# Side-chain replacements in a nanobody against a RelE-family toxin

The target was a RelE-family toxin from Desulfuromonadia.

Target sequence: MFELIVRPEAESELADAFDWYEDRVSGLGSDFLLNVDAAFHSILRNPRQFPVVHNNLRRTLIRRFPYQIFFLLEETRVVVLAVFHAKRNPRRWMKRGG

Starting nanobody, numbered sequentially along the chain: QVQLQESGGGLVQAGGSLRLSCAVSGIDFSEAIMYWYRQAPGKQRELVAIILRLGATIYADSAKGRFTISRDNTKNTVYLQMDNLKPEDTAVYYCNALYEGERYWGQGTQVTVSS

Folding the sequences together gives this model.
């Protein structure tokens, strides 16, 4: 029942990742997005299964791609704050909301 | 048989707006990821916008802030609202569905923006 909100910064990160993969192999960007979509569905079905990693921020991995989704769980909403490559320093995005 | 039918293209003056529609039949639309692409004369086809099954949106840099993709699963239709149009937006606009590993293309609708 949670509404899914994707913050503009996370939308931009998704766009950048899509372009990067699509540049490598036609269709790979779309495969990435299918796995993002599956991860969003999994979050909405059971957001509390994903551990809090910093303050109220929760994290899950995107299957088959080295990307992570960071989100907040609010009373009626899941707010996606970041979609980052796993090797990227987490300090750079943690300031966005917690 | 899967069909994607774009509509809403036309001639518009710079600064104007258009709303494109793409009606989809023959698949379970709610399970499709929907795309808008465009192709200007002499250029390669380029992505404009994507909307995921759960409604998350992704925009190419050229579309950010001016274009809005949306979907209505009760009408099996994806939309592209285009505001503040510029002559460089002139192109044939195509909708595309990714469904169960297959891609389906519409025939395209012409958008022409005059100065």
């Amino acid at each position: 029942m949670f509404e899914l909100i994707v913050r503009p910064e996370a939308e931009s990160e998704l766009a950048d990742a899509f372009d990067w993969y699509e540049d490598r192999v036609s269709g790979l960007g779309s495969d990435f997005l299918l796995n993002v979509d599956a991860a969003f569905h999994s979050i909405l079905r059971n957001p509390r299964q994903f551990p809090v990693v910093h303050n109220n921020l929760r994290r899950t991995l995107i299957r088959r791609f080295p990307y992570q989704i960071f989100f907040l769980l609010e009373e009626t909403r899941v707010v996606v704050l970041a979609v980052f490559h796993a090797k990227r320093n987490p300090r750079r995005w943690m300031k966005r909301g917690g | 048989q899967v069909q994607l039918q774009e509509s809403g293209g036309g001639l518009v003056q710079a600064g104007g707006s258009l709303r494109l529609s793409c009606a989809v039949s023959g698949i379970d639309f709610s399970e499709a990821i929907m795309y808008w692409y465009r192709q200007a004369p002499g250029k390669q086809r380029e992505l404009v916008a994507i909307i995921l099954r759960l409604g998350a949106t992704i925009y190419a840099d050229s579309a950010k802030g001016r274009f809005t993709i949306s979907r209505d699963n009760t009408k099996n239709t994806v939309y592209l609202q285009m505001d503040n149009l510029k002559p460089e937006d002139t192109a044939v606009y195509y909708c595309n569905a990714l469904y169960e590993g297959e891609r389906y293309w519409g025939q395209g609708t012409q958008v022409t923006v005059s100065s």

All structures and binding outcomes here were computed predictions, with no measurements behind them.

## Round 1: E100R

E100R was annotated as reducing predicted affinity. Position 100 lay in the binder's CDR3, and neither glutamate nor arginine kept a steady contact with the target. The replacement reversed a charge, but the contacts did not explain the loss. The starting design remained the baseline.

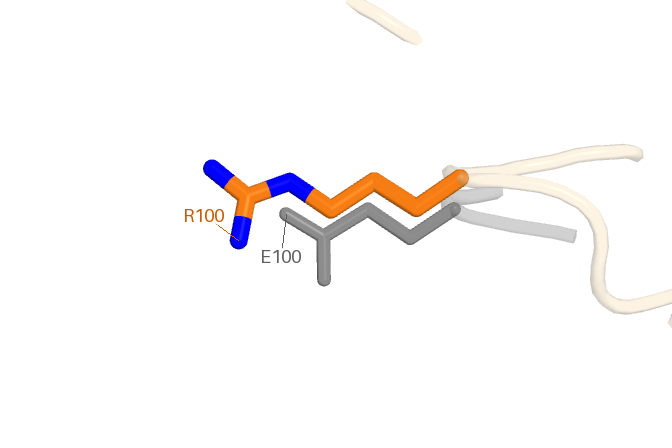
E100R, with no target residue close enough to draw; close-ups show the old side chain in gray, the new one in orange and target residues in blue. Throughout, dashed lines are the polar contacts of just the one model drawn; the text goes by what most predictions agree on, which may be fewer bonds.

## Round 2: L52V

Variant L52V, assessed against the target, showed a large loss in predicted affinity. In the baseline, the CDR2 leucine rested against target L33, D37 and F40. With valine, the binder could not be placed reliably. Valine is also hydrophobic, but it is shorter and branches next to the backbone, so it probably could not fill the same space. The baseline kept L52.

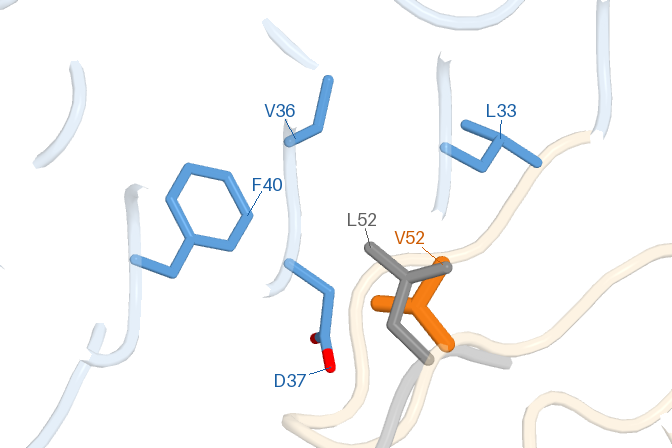
L52V beside target L33, V36, D37 and F40.

## Round 3: L54K

L54K was expected to weaken binding greatly. The binder's L54, also in CDR2, had nestled against F40, H41 and L44 of the target, and the lysine variant yielded no dependable binding arrangement. Burying a charged group against such a largely nonpolar patch would mean stripping away its water with little in return, a likely reason for the loss. The replacement was dropped.

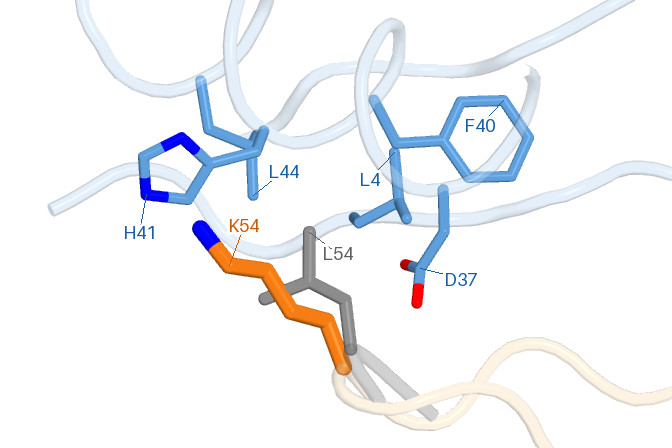
L54K laid onto the earlier design's pose, with target L4, D37, F40, H41 and L44.

## Round 4: Y59D

Predicted binding with Y59D worsened. This CDR2 position only grazed target A15, whether it held tyrosine or aspartate, so the contacts offered no explanation. Exchanging an aromatic ring for a small acid may have disturbed the nanobody itself. Y59 stayed.

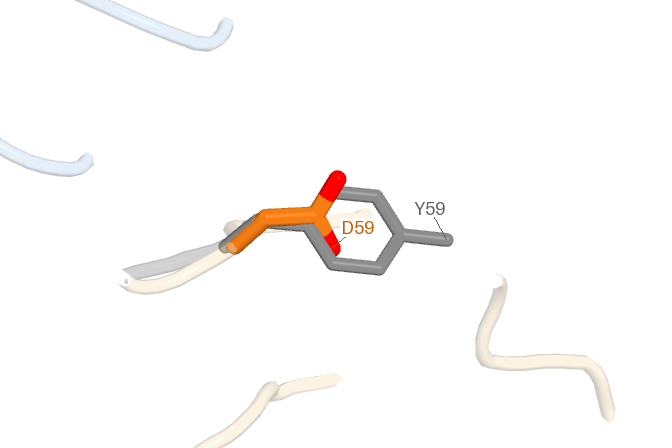
Y59D, with no target residue near enough to be drawn.

## Round 5: I58N

There was reason to expect that I58N made binding much weaker. The CDR2 isoleucine had lain against target L14, A15 and L33, and with asparagine the predicted complex became uncertain. Those target side chains offer no hydrogen-bonding partners for an amide, which suggested that the position needed hydrocarbon. The baseline was unchanged.

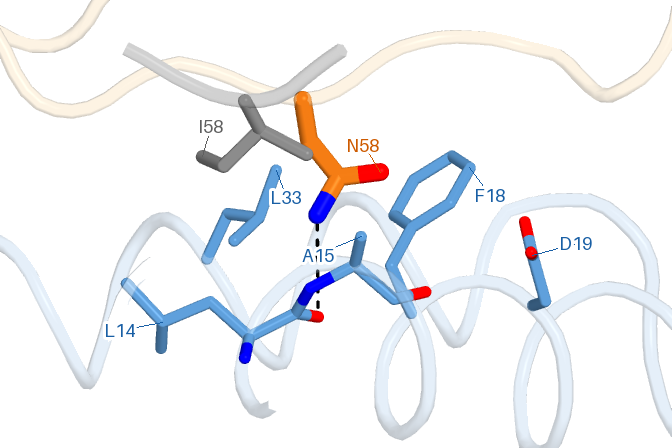
I58N among target L14, A15, F18, D19 and L33.

## Round 6: A56V

The prediction labelled A56V affinity-enhancing. Alanine at this CDR2 position had touched target F40, while valine kept that contact and also reached V6 on a target strand. The added methyl groups apparently filled spare hydrophobic space, and the gain came even though binder T57 lost its hydrogen bond to target E11. A56V became the baseline.

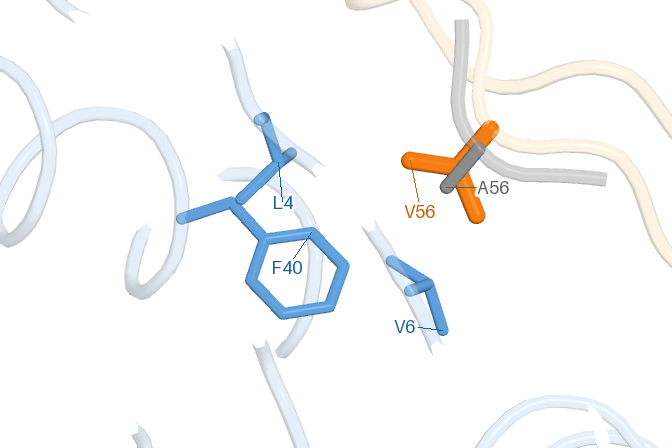
A56V next to target L4, V6 and F40.

## Round 7: R103H

Against the target, variant R103H gave a gain in predicted affinity. Both arginine and histidine at this CDR3 position hydrogen-bonded to target S30, and a backbone hydrogen bond appeared elsewhere, between binder Y59 and target E11. Histidine is shorter and less flexible, so it may have been easier to hold in place, although the contacts did not settle the cause. The baseline now carried A56V/R103H.

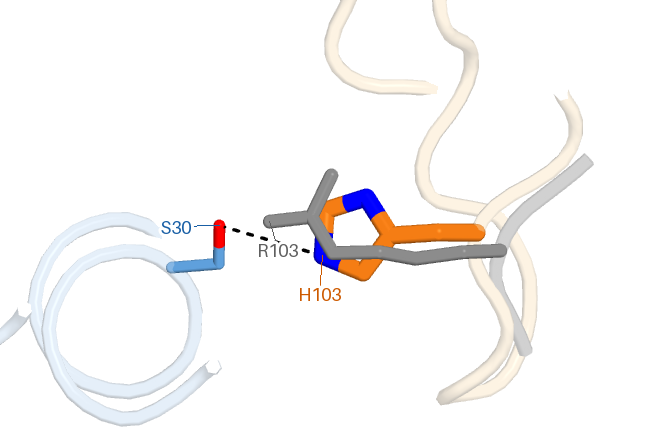
R103H with target S30.

## Round 8: V56L

V56L was expected to weaken binding sharply. Leucine retained valine's contacts with target V6 and F40 and extended to E11. Elsewhere, however, binder I33 and L52 lost touch with target L33, and binder R53 lost its backbone hydrogen bond to target D37. The longer, forked side chain may have wedged the surfaces apart, gaining contact locally at the expense of its neighbors. V56 was retained.

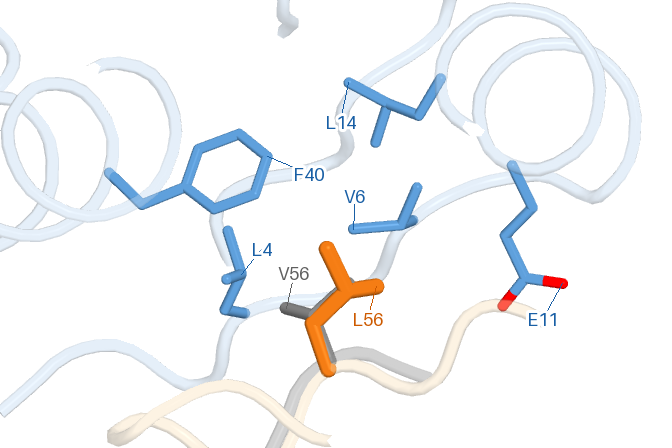
V56L with target L4, V6, E11, L14 and F40.

## Round 9: R53Y

With R53Y, modelled binding worsened. The CDR2 arginine had leaned on target D37, formed a salt bridge with it and made a backbone hydrogen bond to it. Tyrosine preserved the close contact and the backbone bond, but not the salt bridge. It seemed to give up a polar side-chain interaction without supplying another, and it was not carried forward.

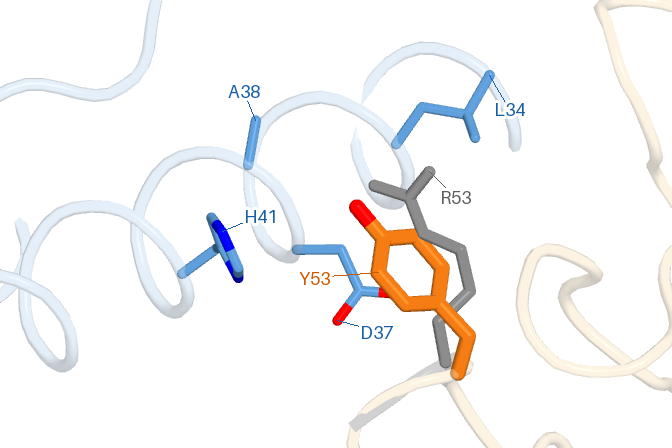
R53Y near target L34, D37, A38 and H41.

## Round 10: L52P

The prediction gave reason to expect far weaker binding from L52P. Where leucine had met target L33, D37 and F40, proline left the binder without a credible docked position. Proline lacks leucine's reach, restricts the backbone and has no amide hydrogen, so it may have cost both the hydrophobic contact and the shape of CDR2. The baseline stood.

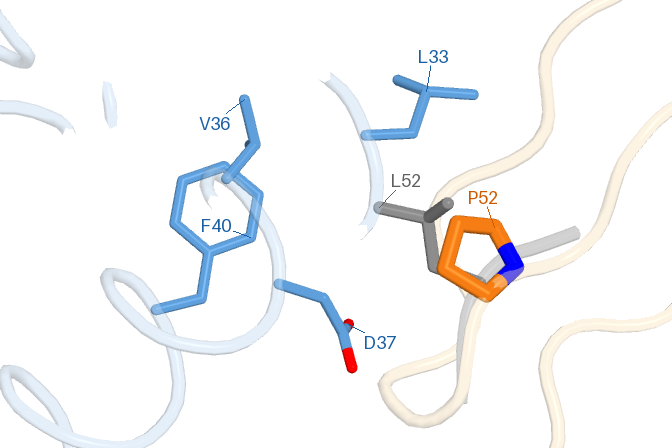
L52P with target L33, V36, D37 and F40.

## Round 11: L52T

L52T was classed as affinity-reducing in the prediction. Threonine exchanged leucine's contacts with target L33, D37 and F40 for a hydrogen bond to D37. Binder L54 also came to rest on D37, while binder Y59 lost its backbone bond to target E11. The hydroxyl may explain why threonine was less damaging than the similarly shaped valine, but it apparently could not make up for the missing hydrophobic bulk. Leucine stayed.

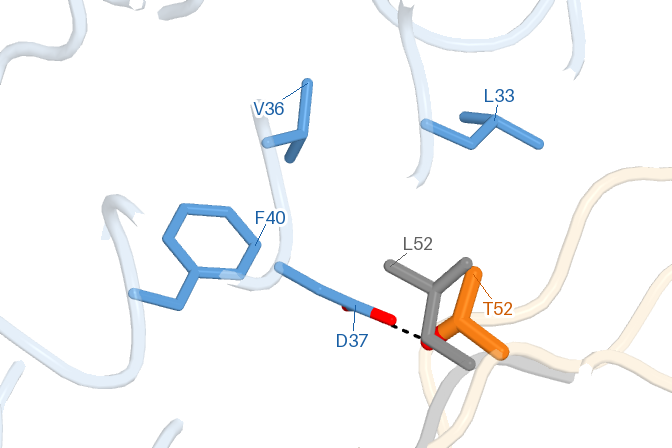
L52T alongside target L33, V36, D37 and F40.

## Round 12: I58G

Variant I58G showed a large drop in computed affinity for the target. Glycine merely brushed target F18 and L33, whereas isoleucine had sat firmly on L14, A15 and L33. The binder shifted, and its I33, Y35 and V56 came away from target L33, F18 and V6, respectively.

In the new position, binder R53 touched target H41 and binder K64 formed a salt bridge with target D19, but binder D61 also approached that like-charged aspartate. Together with I58N, this suggested that I58 was a hydrophobic anchor that held the surrounding contacts in register. It remained in the baseline.

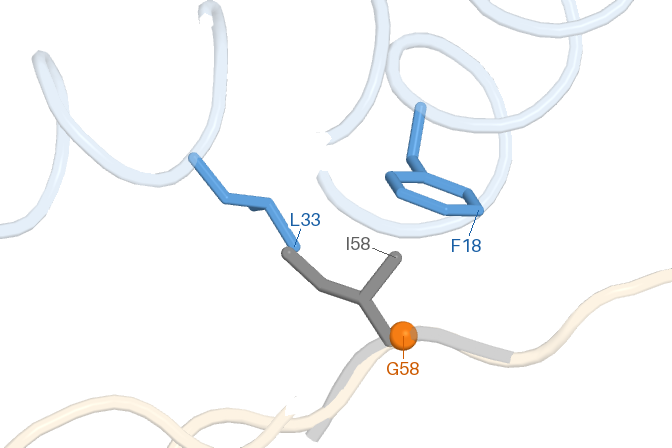
I58G, with the old binder laid onto the new pose and target F18 and L33 drawn.

## Round 13: Y35N

Y35N was expected to weaken binding substantially. In the baseline, this CDR1 tyrosine lay against target F18 and hydrogen-bonded to S30, whereas asparagine made no lasting contact. Binder L52 and I58 also parted from target L33, and binder R53 lost its backbone bond to target D37. Asparagine can form hydrogen bonds, but it probably lacked the length and aromatic surface to do either of tyrosine's jobs. The replacement was discarded.

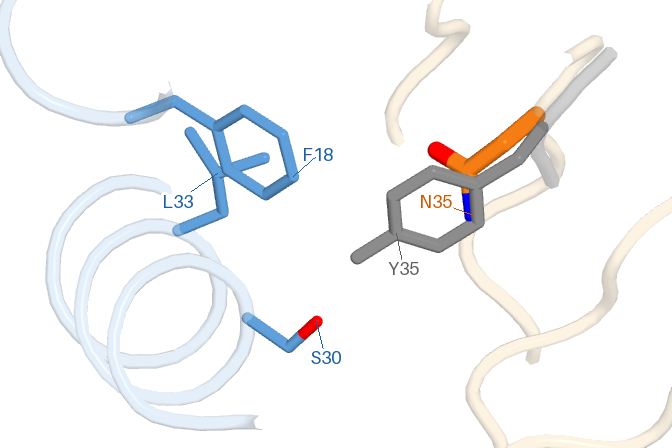
Y35N with target F18, S30 and L33.

## Round 14: R53S

Modelled binding with R53S improved. Serine gave up arginine's salt bridge and close packing with target D37, but kept the backbone hydrogen bond and added hydrogen bonds to D37 and H41. Binder I33 gained contact with D37, while binder Y59 and K64 lost their hydrogen bonds to target E11 and S12.

The salt bridge was therefore dispensable in the prediction. Tyrosine had lost it too, and the likely difference was that serine's small side chain placed a hydroxyl where the target could use it. The baseline became A56V/R103H/R53S.

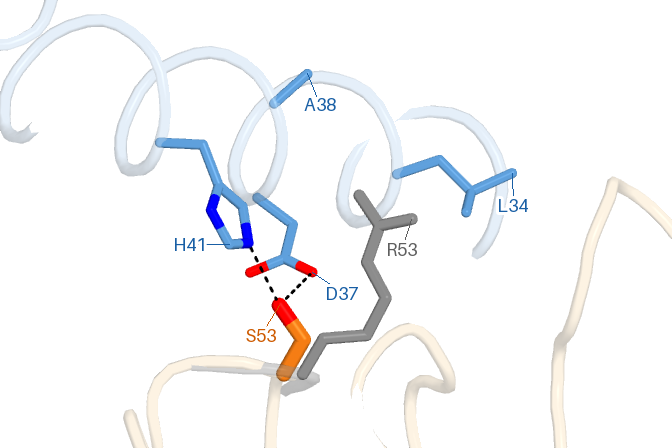
R53S beside target L34, D37, A38 and H41.

## Round 15: L52E

There were grounds to expect that L52E made binding far weaker. Leucine in the current baseline contacted target L33 and F40. Glutamate lost those contacts and brought its negative charge close to target D37. Repulsion probably compounded the loss of hydrophobic burial, and L52 was kept.

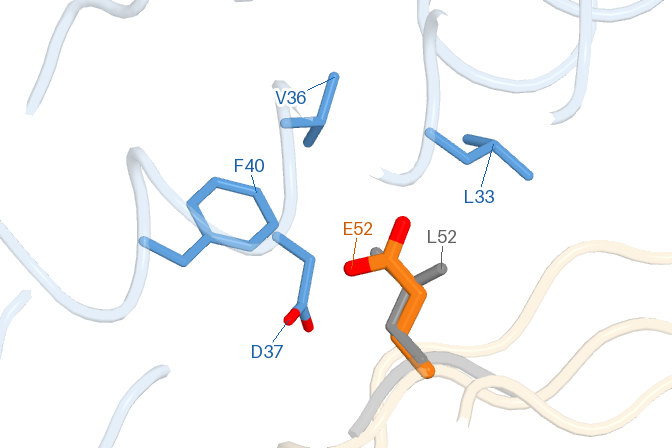
L52E near target L33, V36, D37 and F40.

## Round 16: I50R

The computed annotation for I50R was roughly affinity-neutral. The CDR2 isoleucine had touched target F18 and L33, and arginine kept only L33. Binder V56 gained contact with target L4, binder I58 traded target L33 for E11, and binder Y59 regained its backbone bond to E11. Arginine's hydrocarbon stem may have stood in partly for isoleucine while the neighboring adjustments offset the rest. With no clear gain, the baseline kept I50.

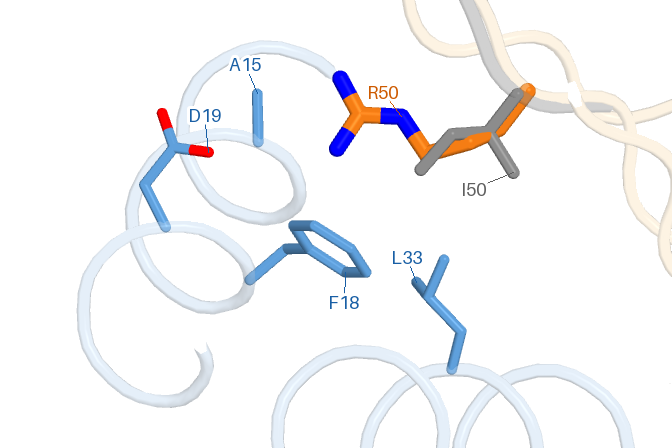
I50R with target A15, F18, D19 and L33.

## Round 17: L52F

Evaluated against the target, variant L52F lost predicted affinity. Phenylalanine kept leucine's contacts with target L33 and F40 and added V36 and D37, but neighboring binder S53 lost its backbone hydrogen bond to D37. The ring may have been bulky enough to nudge the loop out of place. Since smaller residues had also fared worse, leucine appeared well matched to the space, and it stayed.

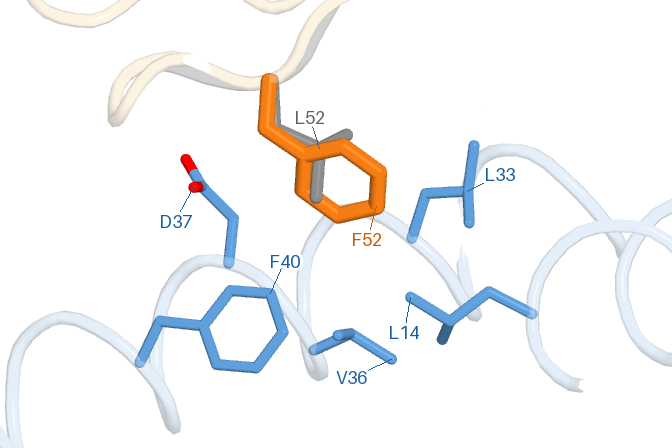
L52F among target L14, L33, V36, D37 and F40.

## Round 18: V56M

V56M was expected to leave binding about as it was. Methionine touched target V6 and F40, as valine had, and also reached E11 and L14. Meanwhile, binder I58 lost contact with target L14, and binder Y35 with target F18, so gains and losses may have cancelled. Methionine's flexible, unbranched chain could explain why it was tolerated where leucine was not. The baseline kept valine.

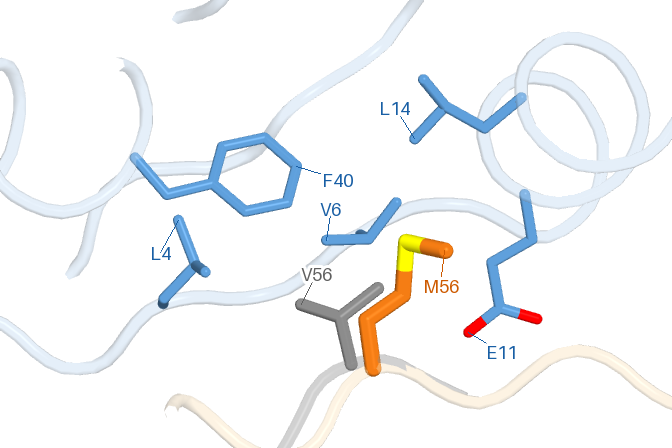
V56M with target L4, V6, E11, L14 and F40.

## Round 19: L54I

Predicted binding with L54I held roughly steady. Isoleucine reproduced the baseline leucine's contacts with target L4, F40, H41 and L44, and added a backbone hydrogen bond to D37 that brought no clear benefit. Set beside L54K, this suggested that hydrophobic character mattered more here than the exact branching. L54 was retained.

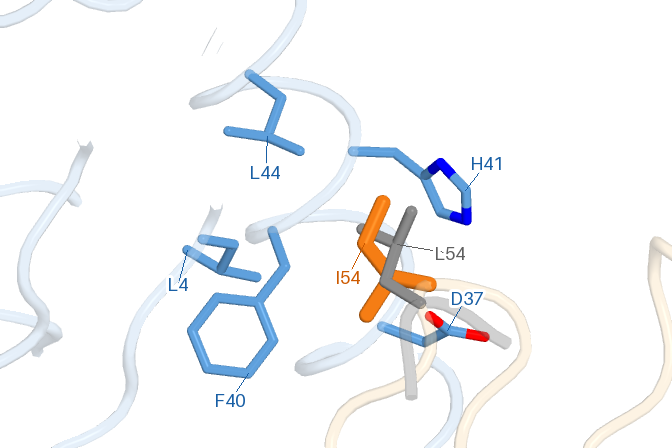
L54I against target L4, D37, F40, H41 and L44.

## The final design

The best design carried R53S/A56V/R103H. It was predicted to bind far better than the starting nanobody, and its interface was modelled with confidence.

Final sequence: QVQLQESGGGLVQAGGSLRLSCAVSGIDFSEAIMYWYRQAPGKQRELVAIILSLGVTIYADSAKGRFTISRDNTKNTVYLQMDNLKPEDTAVYYCNALYEGEHYWGQGTQVTVSS

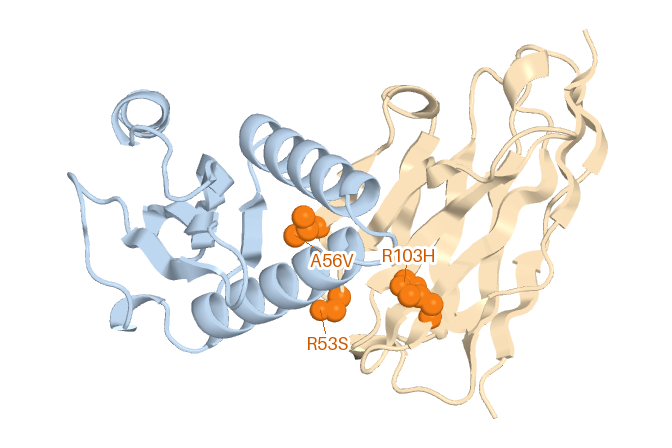
The whole final complex, with the target in pale blue, the binder in pale orange and the side chains that differ from the start as orange spheres.

## What the predictions favored against this target

The predictions favored a closely fitted hydrophobic surface, supplied mainly by CDR2 and laid across the target's helices and the adjoining strand residues. Binder I58 covered target L14, A15 and L33, and L52 covered L33 and F40, with neither matched by any replacement tried. Position 54 accepted leucine or isoleucine against target L4, F40, H41 and L44. At position 56, facing target V6 and F40, valine was preferred to alanine, methionine did about as well as valine, and leucine did much worse.

The favored polar contacts came from binder Y35, which combined a ring against target F18 with a hydrogen bond to S30, and from a small hydroxyl-bearing S53 that engaged target D37 and H41. Histidine was preferred to arginine at binder position 103, although its bond to target S30 was not among the final design's contacts. Binder I33, L47 and L98 completed the interface around target F18, S30, L33, L34 and D37 but were never varied, while I50 tolerated arginine.

The predictions argued against shrinking binder positions 35, 52 or 58, placing lysine at 54 or asparagine at 58, and putting proline, a bulky ring or an acid at 52, next to target D37. They also disfavored Y59D and E100R, although those positions had little or no target contact. Extra contacts at one position did not ensure a better prediction, and larger side chains brought no gain when they came with lost contacts at neighboring residues.